# Nanobody substitutions against a spider mite MD-2-related protein

The chemical problem at this site is to cover a largely nonpolar surface, where exposed phenylalanines and valines lie beside a proline-containing loop with acidic residues at one end. The target is an MD-2-related lipid-recognition domain-containing protein from spider mites (Tetranychidae), and the binder is a 121-residue nanobody. All structures here are computed, and every statement about binding is a prediction drawn from a modeled interface.

Target sequence: MYNQLYLLLSTLLISTCSALEYRDCGNGQVKGIKVDVCDSDQETCVLTKGKPFQVELDFIPEHDADSVTFHVSSLVFGFPVELPVENNDACGQNLIECPVKAGKRTKFTYEGKVDEAIPMSSVTVVFNLKSGDTELACVESDLELQDPTPEDKKEDEQLTHQEL

Starting nanobody: QVQLQESGGGLVQPGGSLRLSCAASGRSSTITWASWFRQAPGKEREFVAVANFDSGNTFYADSVQGRFTVSRDDAKNTVYLQMNSLKPEDTAVYYCAIRVKDPDGNTDDYWGQGTQVTVSA

Here is the predicted structure of the unmutated complex.
Amino acid sequence: MYNQLYLLLSTLLISTCSALEYRDCGNGQVKGIKVDVCDSDQETCVLTKGKPFQVELDFIPEHDADSVTFHVSSLVFGFPVELPVENNDACGQNLIECPVKAGKRTKFTYEGKVDEAIPMSSVTVVFNLKSGDTELACVESDLELQDPTPEDKKEDEQLTHQEL
Amino acid sequence: QVQLQESGGGLVQPGGSLRLSCAASGRSSTITWASWFRQAPGKEREFVAVANFDSGNTFYADSVQGRFTVSRDDAKNTVYLQMNSLKPEDTAVYYCAIRVKDPDGNTDDYWGQGTQVTVSA
């Protein structure tokens, strides 16, 4: 009994995801965002430039949609600049259950990465889900950014050599 | 305390080139980031280009990719936008924005006043 409780607590600590504070720029479709590297105990989500992170967006769409694209923008000197995404097809990549049904609570997942070219220690990100010209969800969030440490780079190199 | 003076605009034929300048004055600081925006009549101001001079990374709007280039001349404390293969759709007021860093590592952002570019046959 005692050892089983420690295992449950240890597993919960490893699997905990933080909710991200956000502003709705759509029509209230978004119900929550989680980011794997952000701790729920902290007031501010801090991302490391150049390191991947996982995003989970929970929303209730107002429209049926057979196709979904996602769009990421960063504010540059206060103006939104859409960032390039190699493949923004959420349905084709199985990032979301398709087709999307109006009124059905739906989850979108994505592996993101902050471009090392961003100079600020903070950034405002705008995230959109669309089907053609129809907006399915829009969120805006302020994030803190940090540069990768030498320790971060050593861990990546060690993992790569282990694969060989 | 930093002021920006933009120049190099004017009237040019389609297929022509212009170089816009954004000169910073007022204090000794390093330009670390520069961006260019433009606003056509009756439209919202839109992003054109951005450069991080510390990393060398640049990013351009799709409509100007391969035709426009951002650069810096530290000796003159000036940022440039080289515009090649100009089209009538490039007609707008162009604005520079820069981020400067002082020796203590503090940063500030500044905007230019705008310069007109007209591309017309």

Numbering runs sequentially along each chain rather than following an antibody scheme. The site comprises the target's strand residues V76, F79 and V81, the neighboring loop residue F77, and the loop from D115 to M120, with K49 and D147 nearby. Initially, the binder's framework residues F37, R45, F47 and W111 cover the stretch from V76 to V81, while S35, A97, R99 and D109 gather around the target's F77.

Substitutions are always in the binder. Each design is made from, and compared with, the best one so far, called the template.

Design 1 is S29G + W33R, both in CDR1. S29 has no steady contact with the target, while W33 rests on the target's P119. Predicted binding is much weaker, and the model cannot place the binder with confidence. Exchanging a ring for a charged side chain beside proline may be costly, but glycine could also loosen the loop.

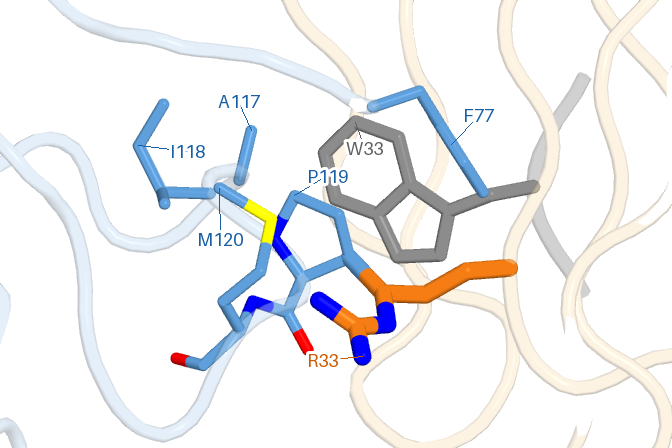
W33R near the target's F77 and A117 to M120, with the old side chain in gray, the new one in orange and target residues in blue. These views use one predicted model apiece and draw its polar contacts as dashes; the description keeps to bonds found in a majority of the models.

Design 2 is W33L + D109E. W33 lies against the target's P119, and D109, in CDR3, against its F77. This is a better predicted binder and becomes the template. L33 now meets F77, E109 keeps its contact with that ring, and the binder's N57 gains a hydrogen bond to the target's A117 backbone. Leucine may fit more easily than tryptophan, and glutamate offers an extra methylene for packing, but their contributions cannot be separated.

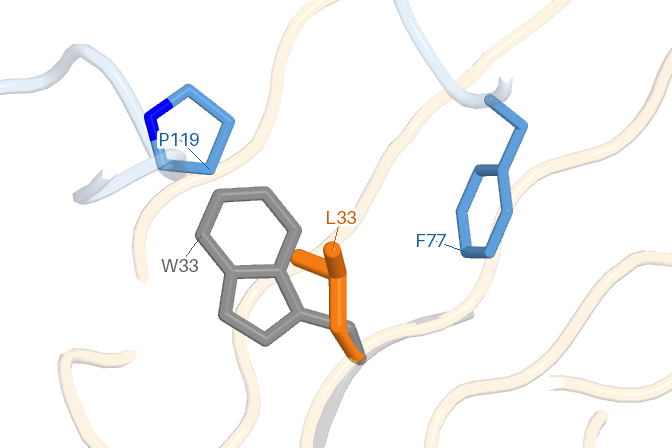
W33L with the target's F77 and P119, the old binder laid onto the new pose.

Design 3 is V50T + N52A, in CDR2. V50 contacts the target's V76, while N52 sits against its P119 and hydrogen-bonds to that residue's backbone. Predicted binding is weaker. T50 only grazes P119 and M120, A52 keeps the packing without the hydrogen bond, and the binder's F47 loses V76. A hydroxyl at position 50 plausibly suits this greasy patch less well than a methyl, though the alanine may contribute.

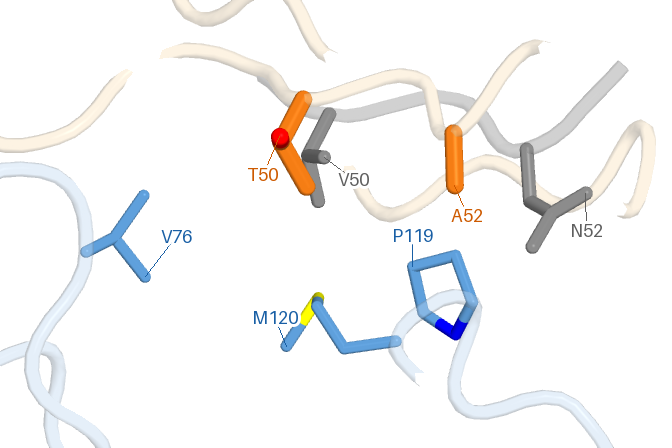
V50T + N52A with the target's V76, P119 and M120.

Design 4 is L33M, replacing the leucine that touches the target's F77. Predicted binding is essentially unchanged, so the template keeps leucine. Methionine holds F77 and also reaches the target's M120. The position appears to accept either aliphatic shape, and an added contact need not bring a gain.

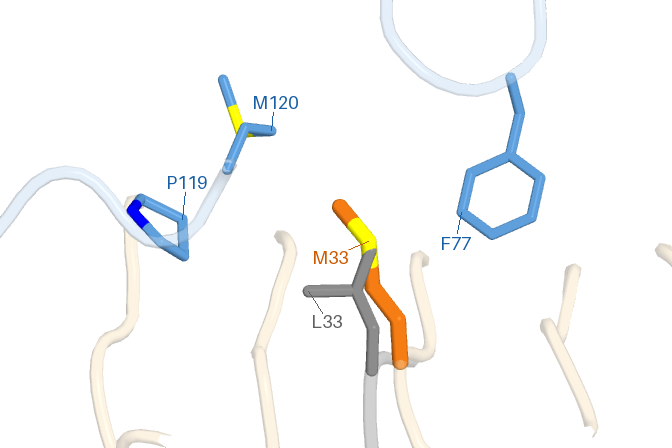
L33M with the target's F77, P119 and M120.

Design 5 is T58I + A97Y. T58, in CDR2, makes no consistent target contact, and A97, in CDR3, sits against the target's F77. The result is a far poorer predicted binder, with no reliable pose. Tyrosine might crowd F77, or isoleucine might disturb CDR2, and there are no contacts to decide between them.

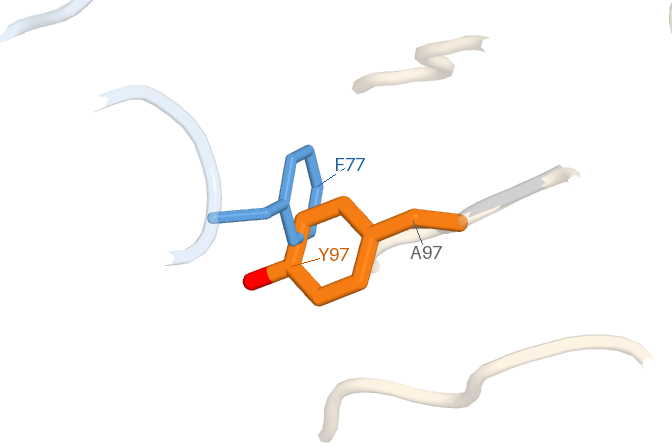
A97Y beside the target's F77, the variant laid onto the earlier design's pose.

Design 6 is L33I + A97H, changing two residues that both contact the target's F77. Predicted binding is much weaker, and no dependable complex emerges. Isoleucine branches closer to the backbone than leucine, and histidine adds a polar ring, so either could upset the fit around the phenylalanine.

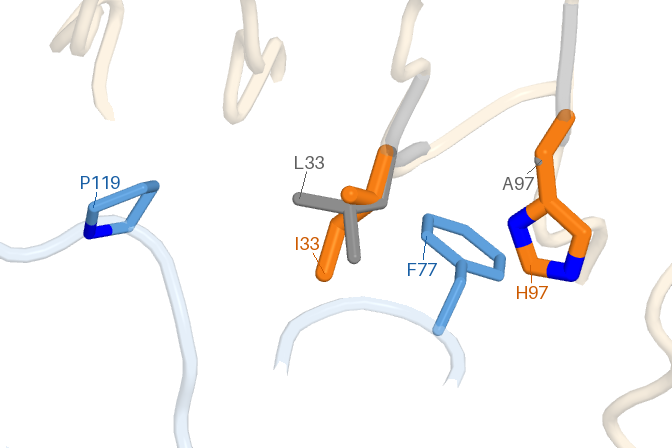
L33I + A97H with the target's F77 and P119, the variant laid onto the earlier design's pose.

Design 7 is A97S + I98D, in CDR3. A97 packs against the target's F77, which I98 only brushes. The pair makes a much poorer predicted binder whose placement is uncertain. Serine adds little bulk, so the likelier cost is polarity: a hydroxyl beside an aromatic ring, or a charge where isoleucine may support the binder's own fold.

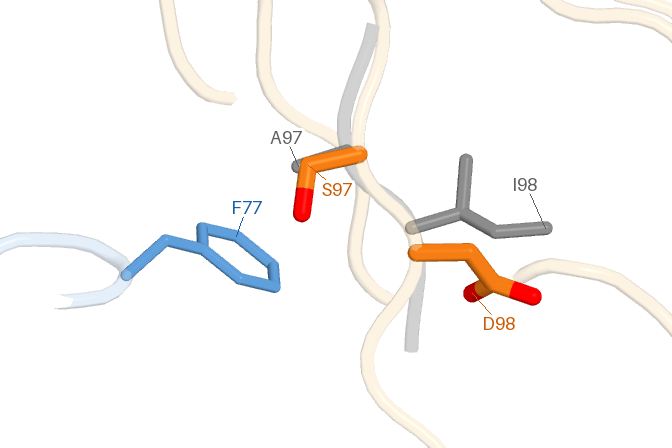
A97S + I98D near the target's F77, the variant laid onto the earlier design's pose.

Design 8 is N52L + N57S, in CDR2. Both asparagines touch the target's P119. N52 hydrogen-bonds to its backbone, while N57 packs against A117 and bonds to the backbone there. Predicted binding is far weaker. The binder shifts, leaving L52 barely in reach of I118 and P119, and S57 of D115. Its F37, F47 and V50 all lose the target's V76, suggesting that a poor fit at the loop can disrupt packing on the strand.

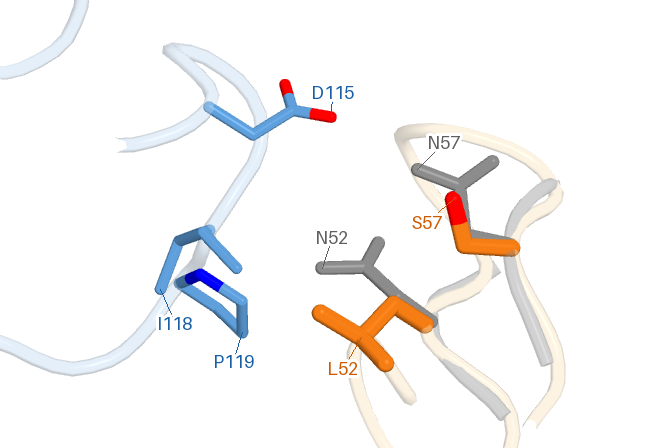
N52L + N57S with the target's D115, I118 and P119, the old binder laid onto the new pose.

Design 9 is T58I + E109M. T58 has no stable partner on the target, and E109 lies against its F77. Predicted binding is much weaker, without a trustworthy pose. Methionine would ordinarily suit an aromatic neighbor, but the glutamate may help organize CDR3. T58I is also present in design 5, which makes it a suspect without isolating it.

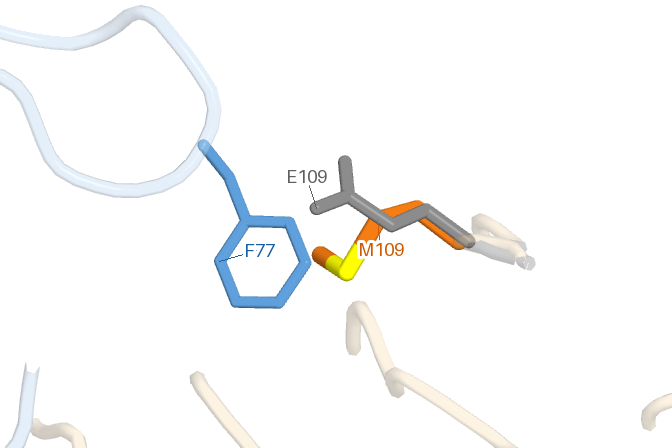
E109M beside the target's F77, the variant laid onto the earlier design's pose.

Design 10 is N52G, removing the side chain that contacts the target's P119 and hydrogen-bonds to its backbone. Predicted binding is stronger, and this becomes the template. G52 hardly touches P119, but the binder's S55 takes up a bond to that backbone, and L33 and V50 both reach the target's M120. N57 loses its bond to the A117 backbone and now has one to the backbone of E116. Glycine probably gives the target loop room to settle against neighboring residues, room that alanine and leucine would not offer to the same degree.

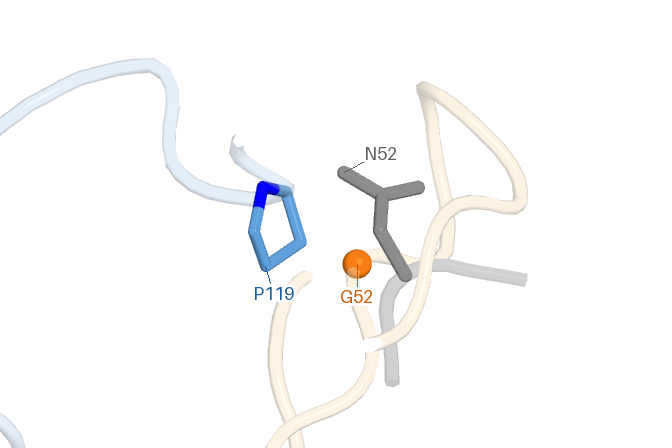
N52G beside the target's P119.

Design 11 is N57D + F59G, in CDR2. N57 bonds to the target's E116 backbone and packs against A117 and P119, while F59 also contacts P119. It is a poorer predicted binder. D57 retains the packing but not the hydrogen bond, G59 makes no steady contact, and the binder's V50 loses M120. Aspartate lacks the amide donor and brings negative charge toward an acidic stretch, although losing the aromatic ring could matter as much.

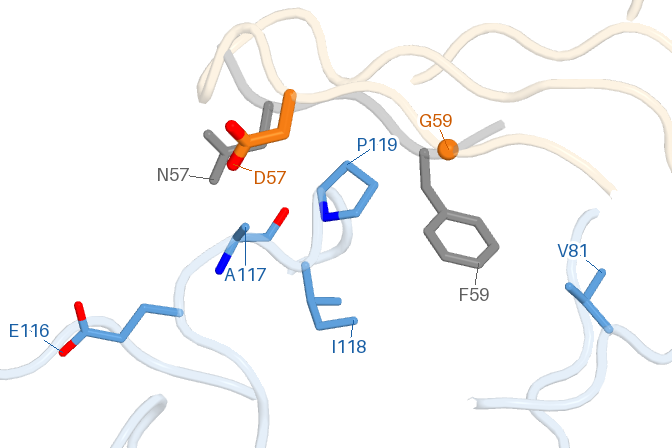
N57D + F59G with the target's V81 and E116 to P119.

Design 12 is S55N + T58A, in CDR2. S55 hydrogen-bonds to the target's P119 backbone, and T58 skims A117. Predicted binding is stronger, and both substitutions enter the template. N55 preserves the bond and A58 remains peripheral, while the binder's L33 gains P119 and F59 gains I118. The longer polar side chain or the smaller residue at 58 may allow a closer fit along the loop.

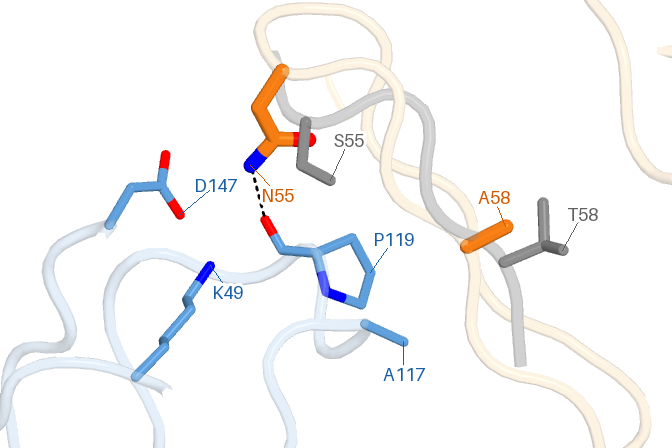
S55N + T58A with the target's K49, A117, P119 and D147.

Design 13 is A58V + A97W. A58 scarcely touches the target's A117, and A97 contacts its F77. Predicted binding is weaker. V58 stays peripheral and W97 packs against F77, but the binder's R99 and E109 lose that ring, and V50 trades V76 for it. Tryptophan appears to take over space that other side chains shared. Since a pose survives with so large a residue, bulk at 97 alone is unlikely to explain designs 5 and 6.

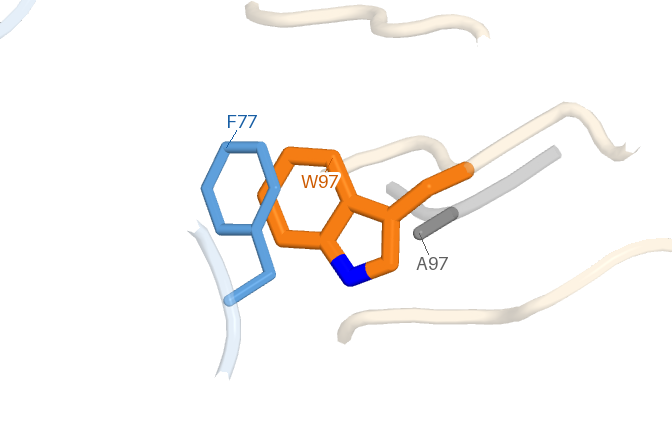
A97W beside the target's F77.

Design 14 is V50Q + R99F. V50 spans the target's V76, P119 and M120, while R99, in CDR3, lies against F77. This is a far poorer predicted binder, and its pose moves. F99 reaches F77, P119 and M120, and the binder's F59 picks up the target's V81 and P84, but Q50 only grazes V76. L33 loses M120, F37 loses V76, and N55 loses its hydrogen bond. A polar amide in the nonpolar center, or a new ring displacing its neighbors, could outweigh the added packing.

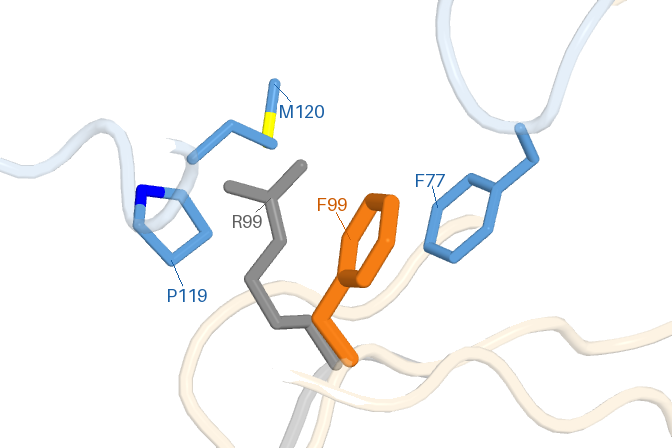
R99F with the target's F77, P119 and M120, the old binder laid onto the new pose.

Design 15 is L33N + N55V. L33 touches the target's F77, P119 and M120, and N55 bonds to the P119 backbone. Predicted binding is weaker. In a shifted pose, N33 bonds to that backbone but lacks leucine's packing, and V55 only brushes the target's K49 and P119. The binder's N57 loses its E116 bond and P119 contact, and F59 loses I118. Swapping the polar and nonpolar roles of these positions seems to pull CDR2 out of register.

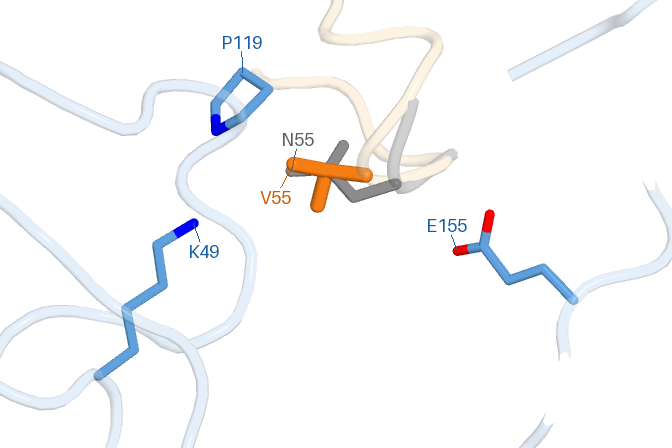
N55V with the target's K49, P119 and E155, the old binder laid onto the new pose.

Design 16 is V50Y + A51I, in CDR2. V50 contacts the target's V76, P119 and M120, while A51 lightly touches P119. The outcome is a poorer predicted binder. Y50 keeps valine's partners, and I51 has no steady one. The binder's N55 packs against P119 without its hydrogen bond, N57 switches its bond from the E116 backbone to A117, and L33 loses P119 while F59 gains V81. The added bulk probably nudges the loop from its preferred seat.

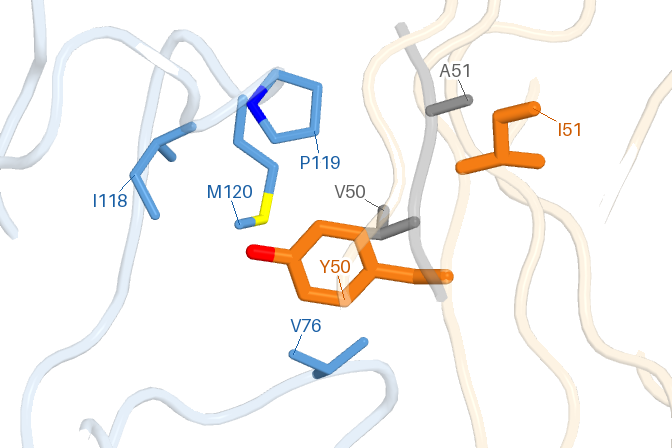
V50Y + A51I with the target's V76, I118, P119 and M120.

Design 17 is N57Y + E109Y. N57 bonds to the target's E116 backbone and contacts A117 and P119, and E109 rests against F77. Predicted binding is much weaker, and the model finds no convincing placement. Tyrosine is unlikely to reproduce the short amide's bonding geometry, and a second ring could crowd F77, but neither explanation can be checked without a pose.

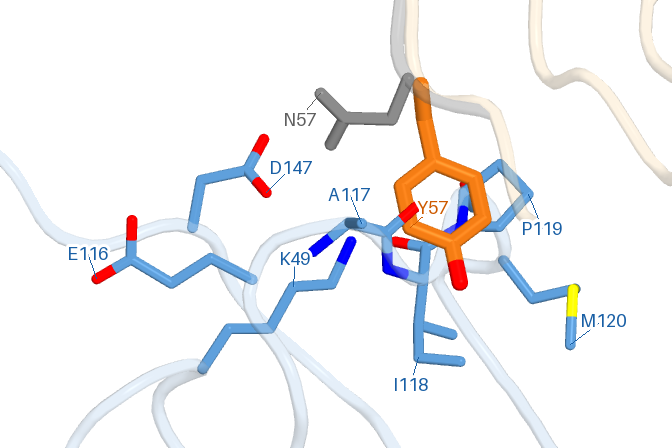
N57Y with the target's K49, E116 to M120 and D147, the variant laid onto the earlier design's pose.

The best overall is design 12, which carries W33L + N52G + S55N + T58A + D109E. Its predicted binding is much stronger than that of the starting nanobody, with moderate confidence in the modeled interface.

Final nanobody: QVQLQESGGGLVQPGGSLRLSCAASGRSSTITLASWFRQAPGKEREFVAVAGFDNGNAFYADSVQGRFTVSRDDAKNTVYLQMNSLKPEDTAVYYCAIRVKDPDGNTDEYWGQGTQVTVSA

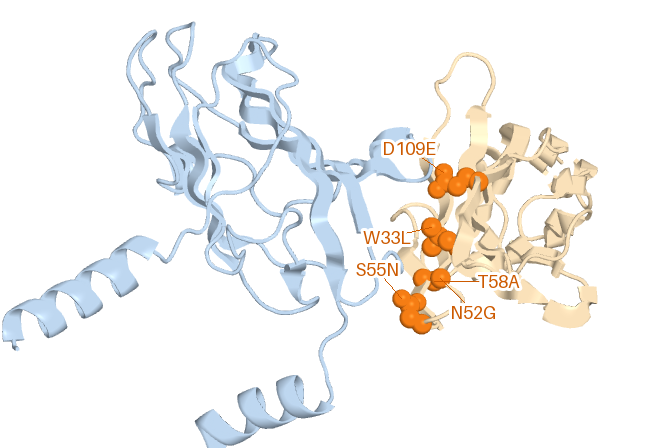
The whole final complex, with the target in pale blue, the binder in pale orange and side chains that differ from the start as orange spheres.

For this target, the predictions favor close nonpolar packing with polar side chains positioned to reach the loop backbone. The target's F77 is enclosed by the binder's L33, S35, F37, A97, R99, E109 and W111. Framework residues F37, R45, F47 and W111 cover V76, F79 and V81, though none is varied here. Position 33 suits leucine or methionine, and a compact valine at 50 bridges V76 to P119 and M120. Along the target loop, the predictions favor glycine at 52, asparagines at 55 and 57 for bonds to the P119 and E116 backbones, and phenylalanine at 59 against I118. Alanine is the favored choice at 58 and 97.

The predictions disfavor polar replacements at 33 and 50, new rings at 50, 97, 99 or 109, larger branched residues at 58, and replacing N57. These cautions all rest on paired substitutions, so they are less certain than the preference for G52, the only improvement traced to a single substitution.